How does an antibody grip a surface where exposed hydrophobic side chains lie among positively charged ones and loop backbone that needs hydrogen-bond partners? That is the problem posed by this GIY-YIG nuclease family protein from a Candidatus Bathyarchaeota archaeon. All structures and binding outcomes here are computed predictions, not measurements.

Target: MVLKGSYLLVLSVKKRIRFKPGSLPRAELPAGCYVYVGSAKGPGGFEKRVLRHLKKVKKARWHIDYLTGRKDVEVESVFYTSPRYSESLLINFLSSLGFRKVIKGFGTTDHPGDFSHLLYSGEDEGKTIDRIKSAMVKRGFYFILFEKDSLRGFSNHTRDVQKVGWGRVRG

Starting antibody Fv: VH: QVQLQQSGPELVRPGASVKMSCKASGYISSLNPMHWVKQRPGQALEWIGMIFHVNGKTTLNQKFRGKATLNVDKSSNTAYMQLSSLTSEDSAVYYCAREDSDRDYWGQGTTLTVSS VL: DIQMTQSPASLSASVGETVTITCRASENIYKELTWYQQKQGKSPQLLVYNADELAEGVPSRFSGSGSGTQFSLKINSLQPEDFGGYFCQHQYFTPLTFGGGTKLEVK

Structure prediction before any mutation:
Amino acid sequence: MVLKGSYLLVLSVKKRIRFKPGSLPRAELPAGCYVYVGSAKGPGGFEKRVLRHLKKVKKARWHIDYLTGRKDVEVESVFYTSPRYSESLLINFLSSLGFRKVIKGFGTTDHPGDFSHLLYSGEDEGKTIDRIKSAMVKRGFYFILFEKDSLRGFSNHTRDVQKVGWGRVRG
Amino acid sequence: QVQLQQSGPELVRPGASVKMSCKASGYISSLNPMHWVKQRPGQALEWIGMIFHVNGKTTLNQKFRGKATLNVDKSSNTAYMQLSSLTSEDSAVYYCAREDSDRDYWGQGTTLTVSS
Amino acid sequence: DIQMTQSPASLSASVGETVTITCRASENIYKELTWYQQKQGKSPQLLVYNADELAEGVPSRFSGSGSGTQFSLKINSLQPEDFGGYFCQHQYFTPLTFGGGTKLEVK
Repeated sequence: MVLKGSYLLVLSVKKRIRFKPGSLPRAELPAGCYVYVGSAKGPGGFEKRVLRHLKKVKKARWHIDYLTGRKDVEVESVFYTSPRYSESLLINFLSSLGFRKVIKGFGTTDHPGDFSHLLYSGEDEGKTIDRIKSAMVKRGFYFILFEKDSLRGFSNHTRDVQKVGWGRVRG
Repeated sequence: QVQLQQSGPELVRPGASVKMSCKASGYISSLNPMHWVKQRPGQALEWIGMIFHVNGKTTLNQKFRGKATLNVDKSSNTAYMQLSSLTSEDSAVYYCAREDSDRDYWGQGTTLTVSS
Repeated sequence: DIQMTQSPASLSASVGETVTITCRASENIYKELTWYQQKQGKSPQLLVYNADELAEGVPSRFSGSGSGTQFSLKINSLQPEDFGGYFCQHQYFTPLTFGGGTKLEVK
């Protein structure tokens, strides 16, 4: 049985990029910190989805792949949330914190009412992570935060990590 | 197949404390919390709180602060709830539950009777 | 705390009828609502999550709907095994409160 649920992927874009995310129009992102809201529903679950986001060489399947596959984009952290939190809840939560949705249609194939599942922070990744964490605690959401060092553990037998607990797990 | 097995019924006197257990068999991710729920006869369910097996972090309903204490033992895959300063209002069935996407796992319930 | 107001408290119906149970949240909970069935003397069982998604193994005669503060559970063509208790619970801010329940009885 694999872990499934919604998550927040915190990304740093190290320099301005121009790209075409699949069938969407060409898009441009200024350098900065971004948050992608995803859901792991496939047979590999959350752990393999995160491993895929960490890989640079992959056959693009989702809009997010066209972003995470770039050398100038790094995954800084991941917030795993409740199996019962919807992507729309997390989008609305981030919007309420002042994050700005970017690239119409990005990541919204299964949620056509949503404008985008990619949001711009306006702050560096450290301040972005702290603001999300503080707001989730204040509002009574639950989450597990996997910081950059902990993401290395996803490439090592995740079943063993789950039994012992994942490296630095914060909630 | 995941199953949650709860400890047996308890009959205790007012003012005492009780500790009940919820043991998981089968594989459940340590990232999913264990929830605890109270149900008095003929009444609605009440959410007591939740605890993560991975790090022992808890979130309690304010109503149960000072009443309930949640713990886990990772080595035995067992969650515990202690109820203190028992009164007749604490007489209920107590459930543990663990969610997994499109499925829940619920224990069979532990009946607590507080009687003078 | 978010209060959940469930109605009706009790409902009588015959096999083959269609029934609807409602929950109202005291504030916007988006689609963060679950429905449970509970037979007398048994643990609750998940029916619907995220307001309108069926849990594993739940018959298609069950459906959930709603968002924001208004939610419904509909049971088409009642079967004998559908009689019992029904509860909603929100999955938004803690505490994760339940509705007061609906007792569905055979007429």

Numbering runs sequentially along each chain, and binder residues are marked heavy or light. In the starting model, heavy Leu31 lies against target Leu3, Ile144 and nearby aromatics, heavy Glu99 and Asp104 form salt bridges with target Arg84, and light Tyr30, Glu32 and Tyr92 gather around target Leu89.

I'd call heavy p.Ser29His a predicted winner over the starting design. In CDR-H1, the serine only grazes target Leu3 and Gln162. Histidine rests against target Leu3 and Glu47 and hydrogen-bonds to the glutamate, so a larger, polar ring appears to suit this mixed patch. Although heavy Asn32 and Glu99 lose hydrogen bonds elsewhere, this mutant becomes the incumbent, the design on which further edits are made.

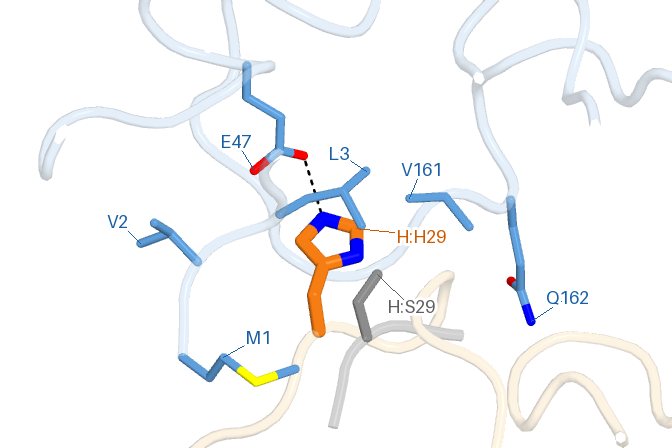
Heavy p.Ser29His, with the old side chain gray, the new one orange and target residues, including Leu3, Glu47 and Gln162, blue. These views use one predicted model apiece and draw its polar contacts as dashes; a bond that most other predictions lack is treated as absent in the text.

Given heavy p.Asp100Leu and p.Asp104Ser, the mutant is expected to fall short of the incumbent in binding. In CDR-H3, heavy Asp100 touches target Met1 and makes a backbone hydrogen bond to target Arg84, while heavy Asp104 pairs with that arginine's charge. The mutant cannot be placed reliably. Losing the salt bridge is a plausible cost, but the edits' effects cannot be separated.

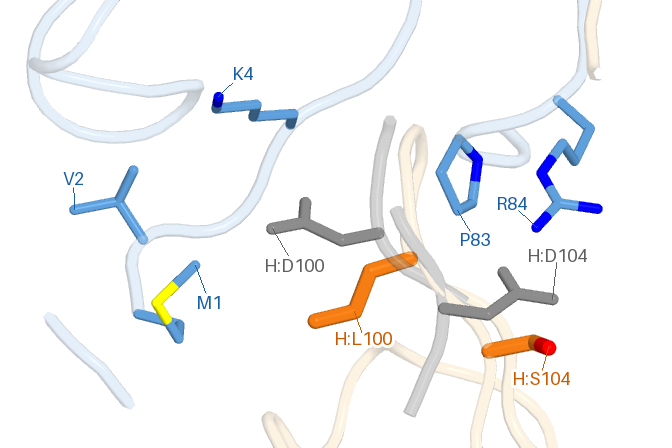
Heavy p.Asp100Leu and p.Asp104Ser, with target Met1, Lys4 and Arg84.

Modelled with the target, the mutant carrying heavy p.Ser101Arg and light p.Tyr92Arg is seemingly a far weaker binder. The CDR-H3 serine contacts target Lys4 and Arg84, and the CDR-L3 tyrosine covers target Leu89 and Phe141 while hydrogen-bonding to Arg139. No dependable binding arrangement emerges. Both edits bring positive charge toward basic target residues, so repulsion may contribute.

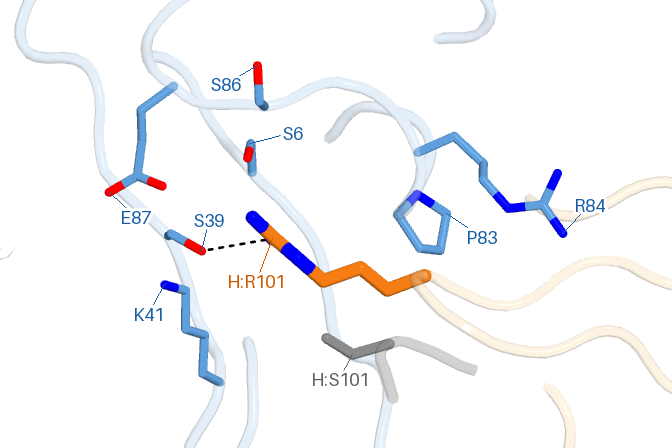
Heavy p.Ser101Arg, with target Lys41, Pro83, Arg84 and Glu87.

Should heavy p.Ile28Thr and p.Asp100Asn be adopted, the target is predicted to be held more tightly. The CDR-H1 isoleucine only brushes target Met1, and threonine finds no lasting partner. Heavy Asn100 keeps the aspartate's contact with target Met1, adds packing against Lys4, and trades the bond to Arg84 for hydrogen bonds to the Val2 and Lys4 backbone. An amide can donate hydrogen bonds where a carboxylate cannot, which may help, though neither edit is tested alone. Both join the incumbent.

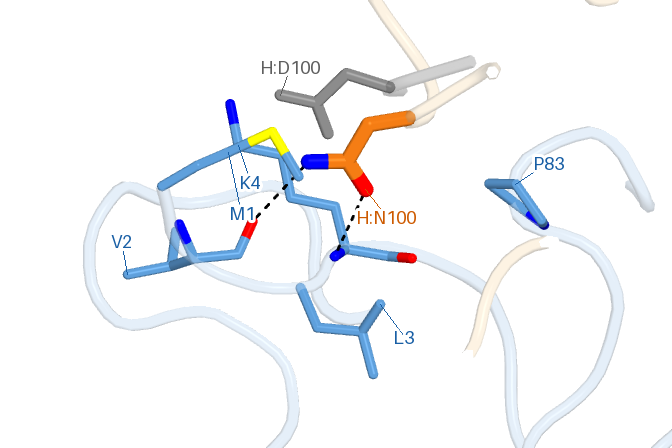
Heavy p.Asp100Asn, with target Met1, Val2 and Lys4.

For predicted binding, heavy p.Asn100Ile is severely detrimental. Isoleucine is branched and nonpolar, so its side chain cannot reproduce the asparagine's hydrogen bonds to the backbone of target Val2 and Lys4. That is the likely cause, although the mutant's placement is too uncertain to show new contacts.

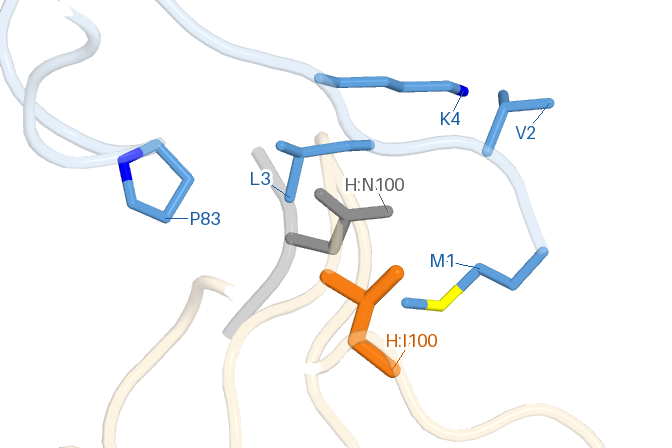
Heavy p.Asn100Ile laid onto the earlier design's pose, with target Met1, Val2 and Lys4.

I'd call heavy p.Lys57Gln with heavy p.Asn100Asp a predicted loser by a wide margin. The CDR-H2 lysine has no persistent target contact in the incumbent, while the return to aspartate removes the donor facing the target's N-terminal backbone. The mutant yields no trustworthy pose. Earlier designs do dock with aspartate here, so that edit may not explain the whole loss.

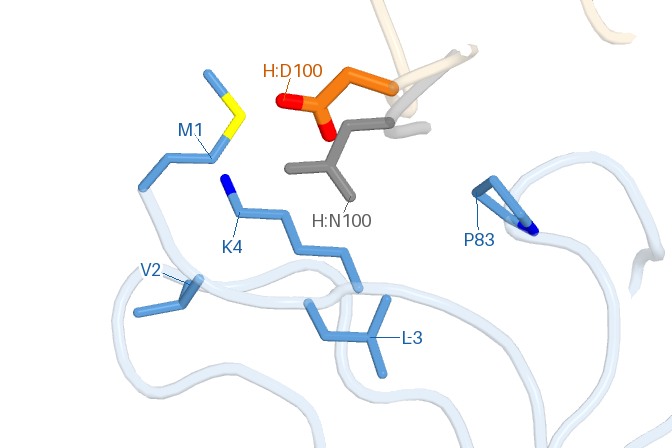
Heavy p.Asn100Asp, with target Met1, Val2 and Lys4.

Given light p.Tyr30Asn and p.Tyr92Trp, binding is expected to fall far below the incumbent's. In CDR-L1, the tyrosine lies against target Leu89 and Asn92, which the shorter asparagine only skims. Light Trp92 keeps target Leu89 but loses Phe141 despite its larger ring. Poorer coverage of this largely hydrophobic patch probably matters, and either edit could be responsible.

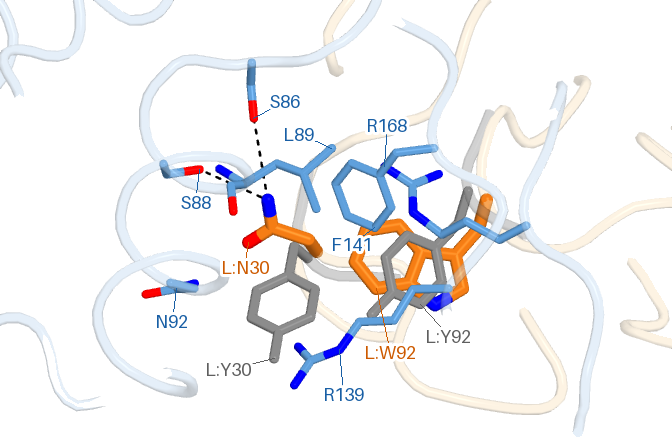
Light p.Tyr92Trp and p.Tyr30Asn, with target Leu89, Asn92 and Phe141.

The light p.Tyr92Thr mutant, modelled in the complex, seems about the same as a binder. Threonine gives up the ring's packing on target Leu89 and Phe141 but gains a backbone hydrogen bond to target Tyr85. The pose shifts, bringing heavy Met50 onto target Tyr142 and heavy Phe52 onto target Ile144. Gains and losses may cancel, and the incumbent stays.

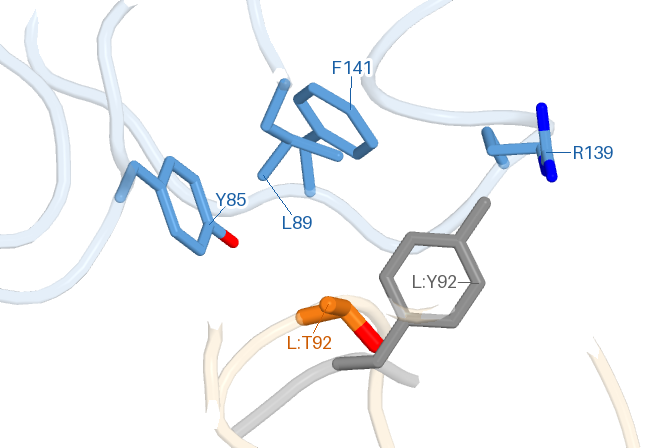
Light p.Tyr92Thr, with target Tyr85, Leu89 and Phe141.

Should heavy p.Pro33Ile and light p.Asn50Val be adopted, the predicted hold on the target becomes much weaker. The CDR-H1 proline rests on target Tyr142 and the CDR-L2 asparagine on target Ser86. With the mutant's position unresolved, I can only suggest that removing proline alters the loop, or that valine suits a polar neighbour poorly.

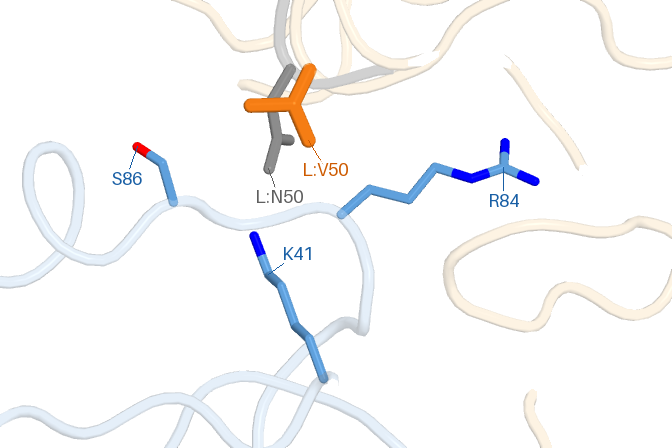
Light p.Asn50Val, with target Lys41, Arg84 and Ser86.

For computed binding, heavy p.Asn32Ser is detrimental. This CDR-H1 asparagine hydrogen-bonds to target Tyr80 and sits against Pro83. Serine, apparently too short to do the same, scarcely reaches target Pro83 and Tyr142. The binder also moves, and heavy Asn100 loses its packing against target Lys4.

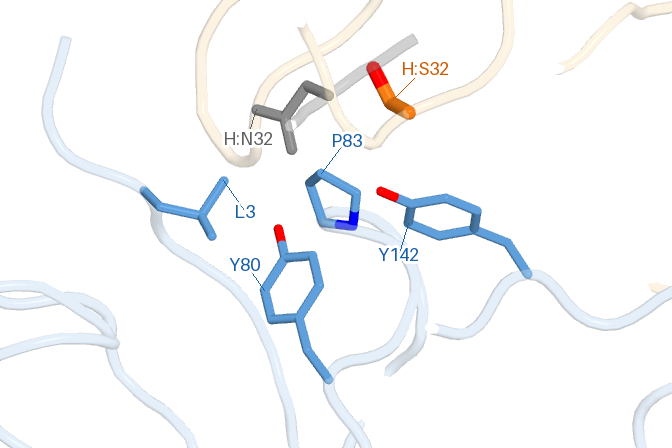
Heavy p.Asn32Ser, with target Tyr80, Pro83 and Tyr142.

I'd call heavy p.His53Pro with light p.Tyr92Leu a winner for predicted binding. Neither residue at heavy 53, in CDR-H2, keeps steady contact with the target. Leucine preserves hydrophobic packing on target Leu89, loses Phe141 and adds a backbone hydrogen bond to Tyr85. As the pose shifts, heavy Tyr27 bonds backbone to backbone with target Met1, and heavy Asn32 leaves target Tyr80 and Pro83 for Met1. The gain could come from leucine's fit, proline's shaping of the loop, or both. The pair is carried forward.

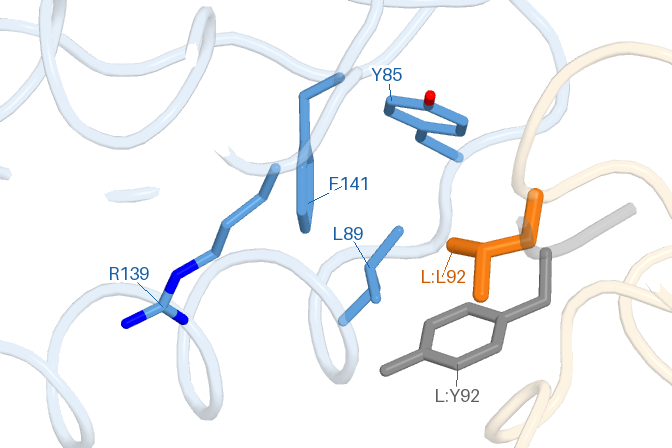
Light p.Tyr92Leu, with target Tyr85, Leu89 and Phe141.

Given heavy p.Ser30Thr and light p.Phe93Arg, the mutant is expected to bind less well than the incumbent. Heavy 30, in CDR-H1, has no stable target partner before or after. In CDR-L3, arginine retains the phenylalanine's contacts with target Arg139 and Gly140 but not Phe141. The binder shifts, and target Met1 loses its hydrogen bond with heavy Tyr27 and its packing with heavy Asn32 and Arg98, which may explain the decline.

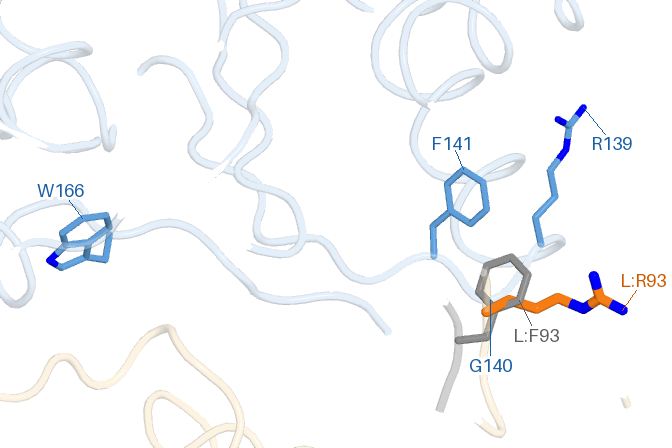
Light p.Phe93Arg, with target Arg139, Gly140 and Phe141.

Modelled in the complex, heavy p.Asn100Phe seemingly makes a weaker binder. The ring spreads over target Met1, Val2 and Leu3, but the asparagine's hydrogen bonds to the backbone disappear. The pose moves, gaining contacts at target Trp166 and shedding others at Met1. Nonpolar packing appears a poor substitute for those bonds.

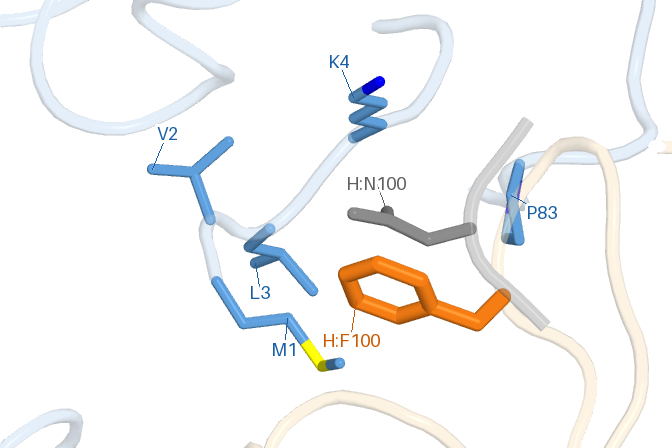
Heavy p.Asn100Phe, with target Met1, Val2 and Leu3.

Should light p.Phe93Arg be adopted alone, the target is expected to be held more tightly. Arginine touches only target Gly140, giving up Arg139 and Phe141, while light Leu92 picks up target Phe141 and light Asn50 meets target Ser86. The benefit may therefore come through neighbouring residues. This edit enters the incumbent. The comparison also implicates heavy p.Ser30Thr in the earlier paired loss, though no direct contact explains its effect.

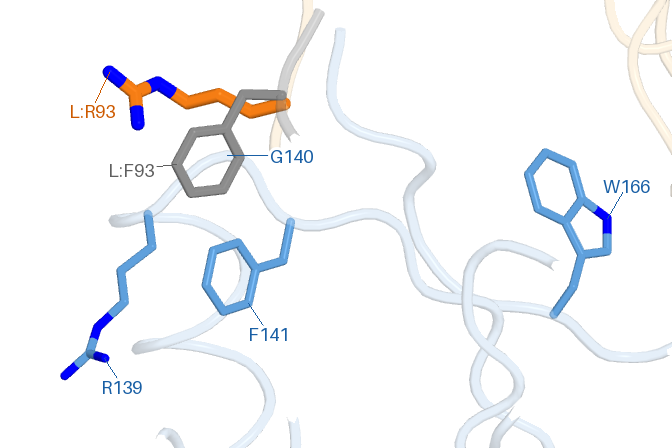
Light p.Phe93Arg, with target Arg139, Gly140, Phe141 and Trp166.

For predicted binding, light p.Glu32Gln is roughly neutral. Like the CDR-L1 glutamate, glutamine lies against target Tyr85 and Leu89 and hydrogen-bonds to the Ser86 side chain and backbone. It also bonds to the backbone of target Arg84. Hydrogen bonding seems to matter more than charge here, and the incumbent keeps glutamate.

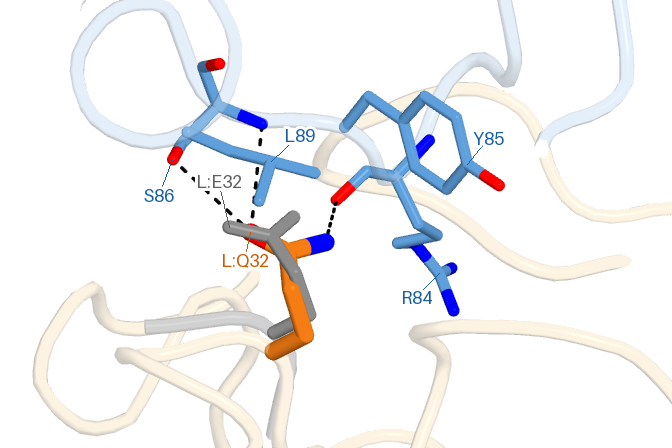
Light p.Glu32Gln, with target Arg84, Tyr85, Ser86 and Leu89.

I'd call heavy p.Ser30Thr with heavy p.Asn100Glu a predicted loser, and by a long way. Threonine again makes no lasting contact. Glutamate touches target Met1 and makes a backbone hydrogen bond to Arg84, but forfeits the asparagine's bonds to target Val2 and Lys4. Other heavy-chain contacts with target Met1 also go. The missing donor is a likely cost, though the threonine is already suspect.

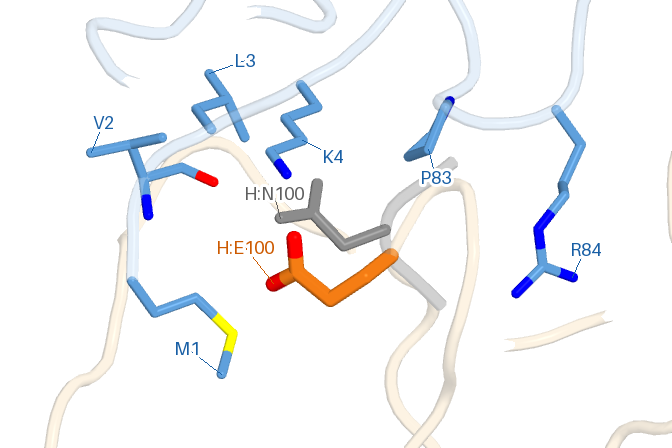
Heavy p.Asn100Glu, with target Met1, Val2, Lys4 and Arg84.

The best design overall carries heavy p.Ile28Thr, p.Ser29His, p.His53Pro and p.Asp100Asn with light p.Tyr92Leu and p.Phe93Arg. It is predicted to bind far better than the start, and its interface is modelled with confidence.

Final design: VH: QVQLQQSGPELVRPGASVKMSCKASGYTHSLNPMHWVKQRPGQALEWIGMIFPVNGKTTLNQKFRGKATLNVDKSSNTAYMQLSSLTSEDSAVYYCARENSDRDYWGQGTTLTVSS VL: DIQMTQSPASLSASVGETVTITCRASENIYKELTWYQQKQGKSPQLLVYNADELAEGVPSRFSGSGSGTQFSLKINSLQPEDFGGYFCQHQLRTPLTFGGGTKLEVK

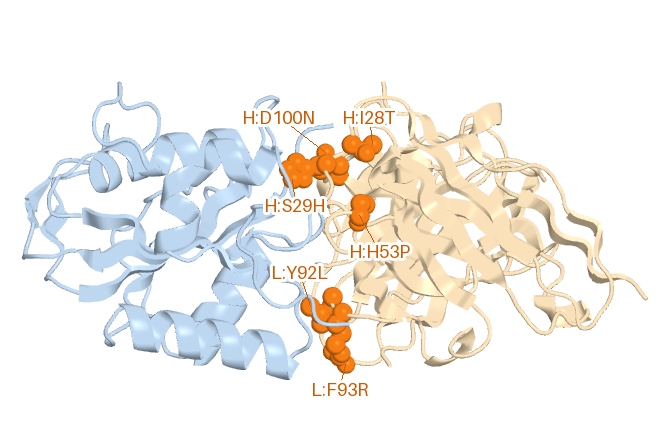
The whole final complex, with the target pale blue, the binder pale orange and side chains that differ from the start as orange spheres.

The predictions favor a binder that embraces the target's N-terminus. Heavy 100 does best as asparagine, a compact amide that bonds to the backbone of target Val2 and Lys4, while heavy Tyr27, Asn32 and Arg98 surround target Met1. Nearby, histidine at heavy 29 spans target Leu3 and Glu47, and heavy Leu31 supplies hydrophobic contact. The acidic heavy Glu99 and Asp104 pair with target Arg84, as heavy Asp102 does with target Lys4.

On the light chain, the models favor keeping target Leu89 covered, with tyrosine at light 30, glutamate or glutamine at light 32 to bond with target Ser86, and leucine at light 92, where an aromatic ring appears unnecessary. Arginine is preferred to phenylalanine at light 93.

The predictions argue against hydrophobic replacements at heavy 100, serine at heavy 32 and threonine at heavy 30. On the weaker evidence of paired edits, they also discourage acids at heavy 100, removing the charge at heavy 104, and arginines at heavy 101 and light 92.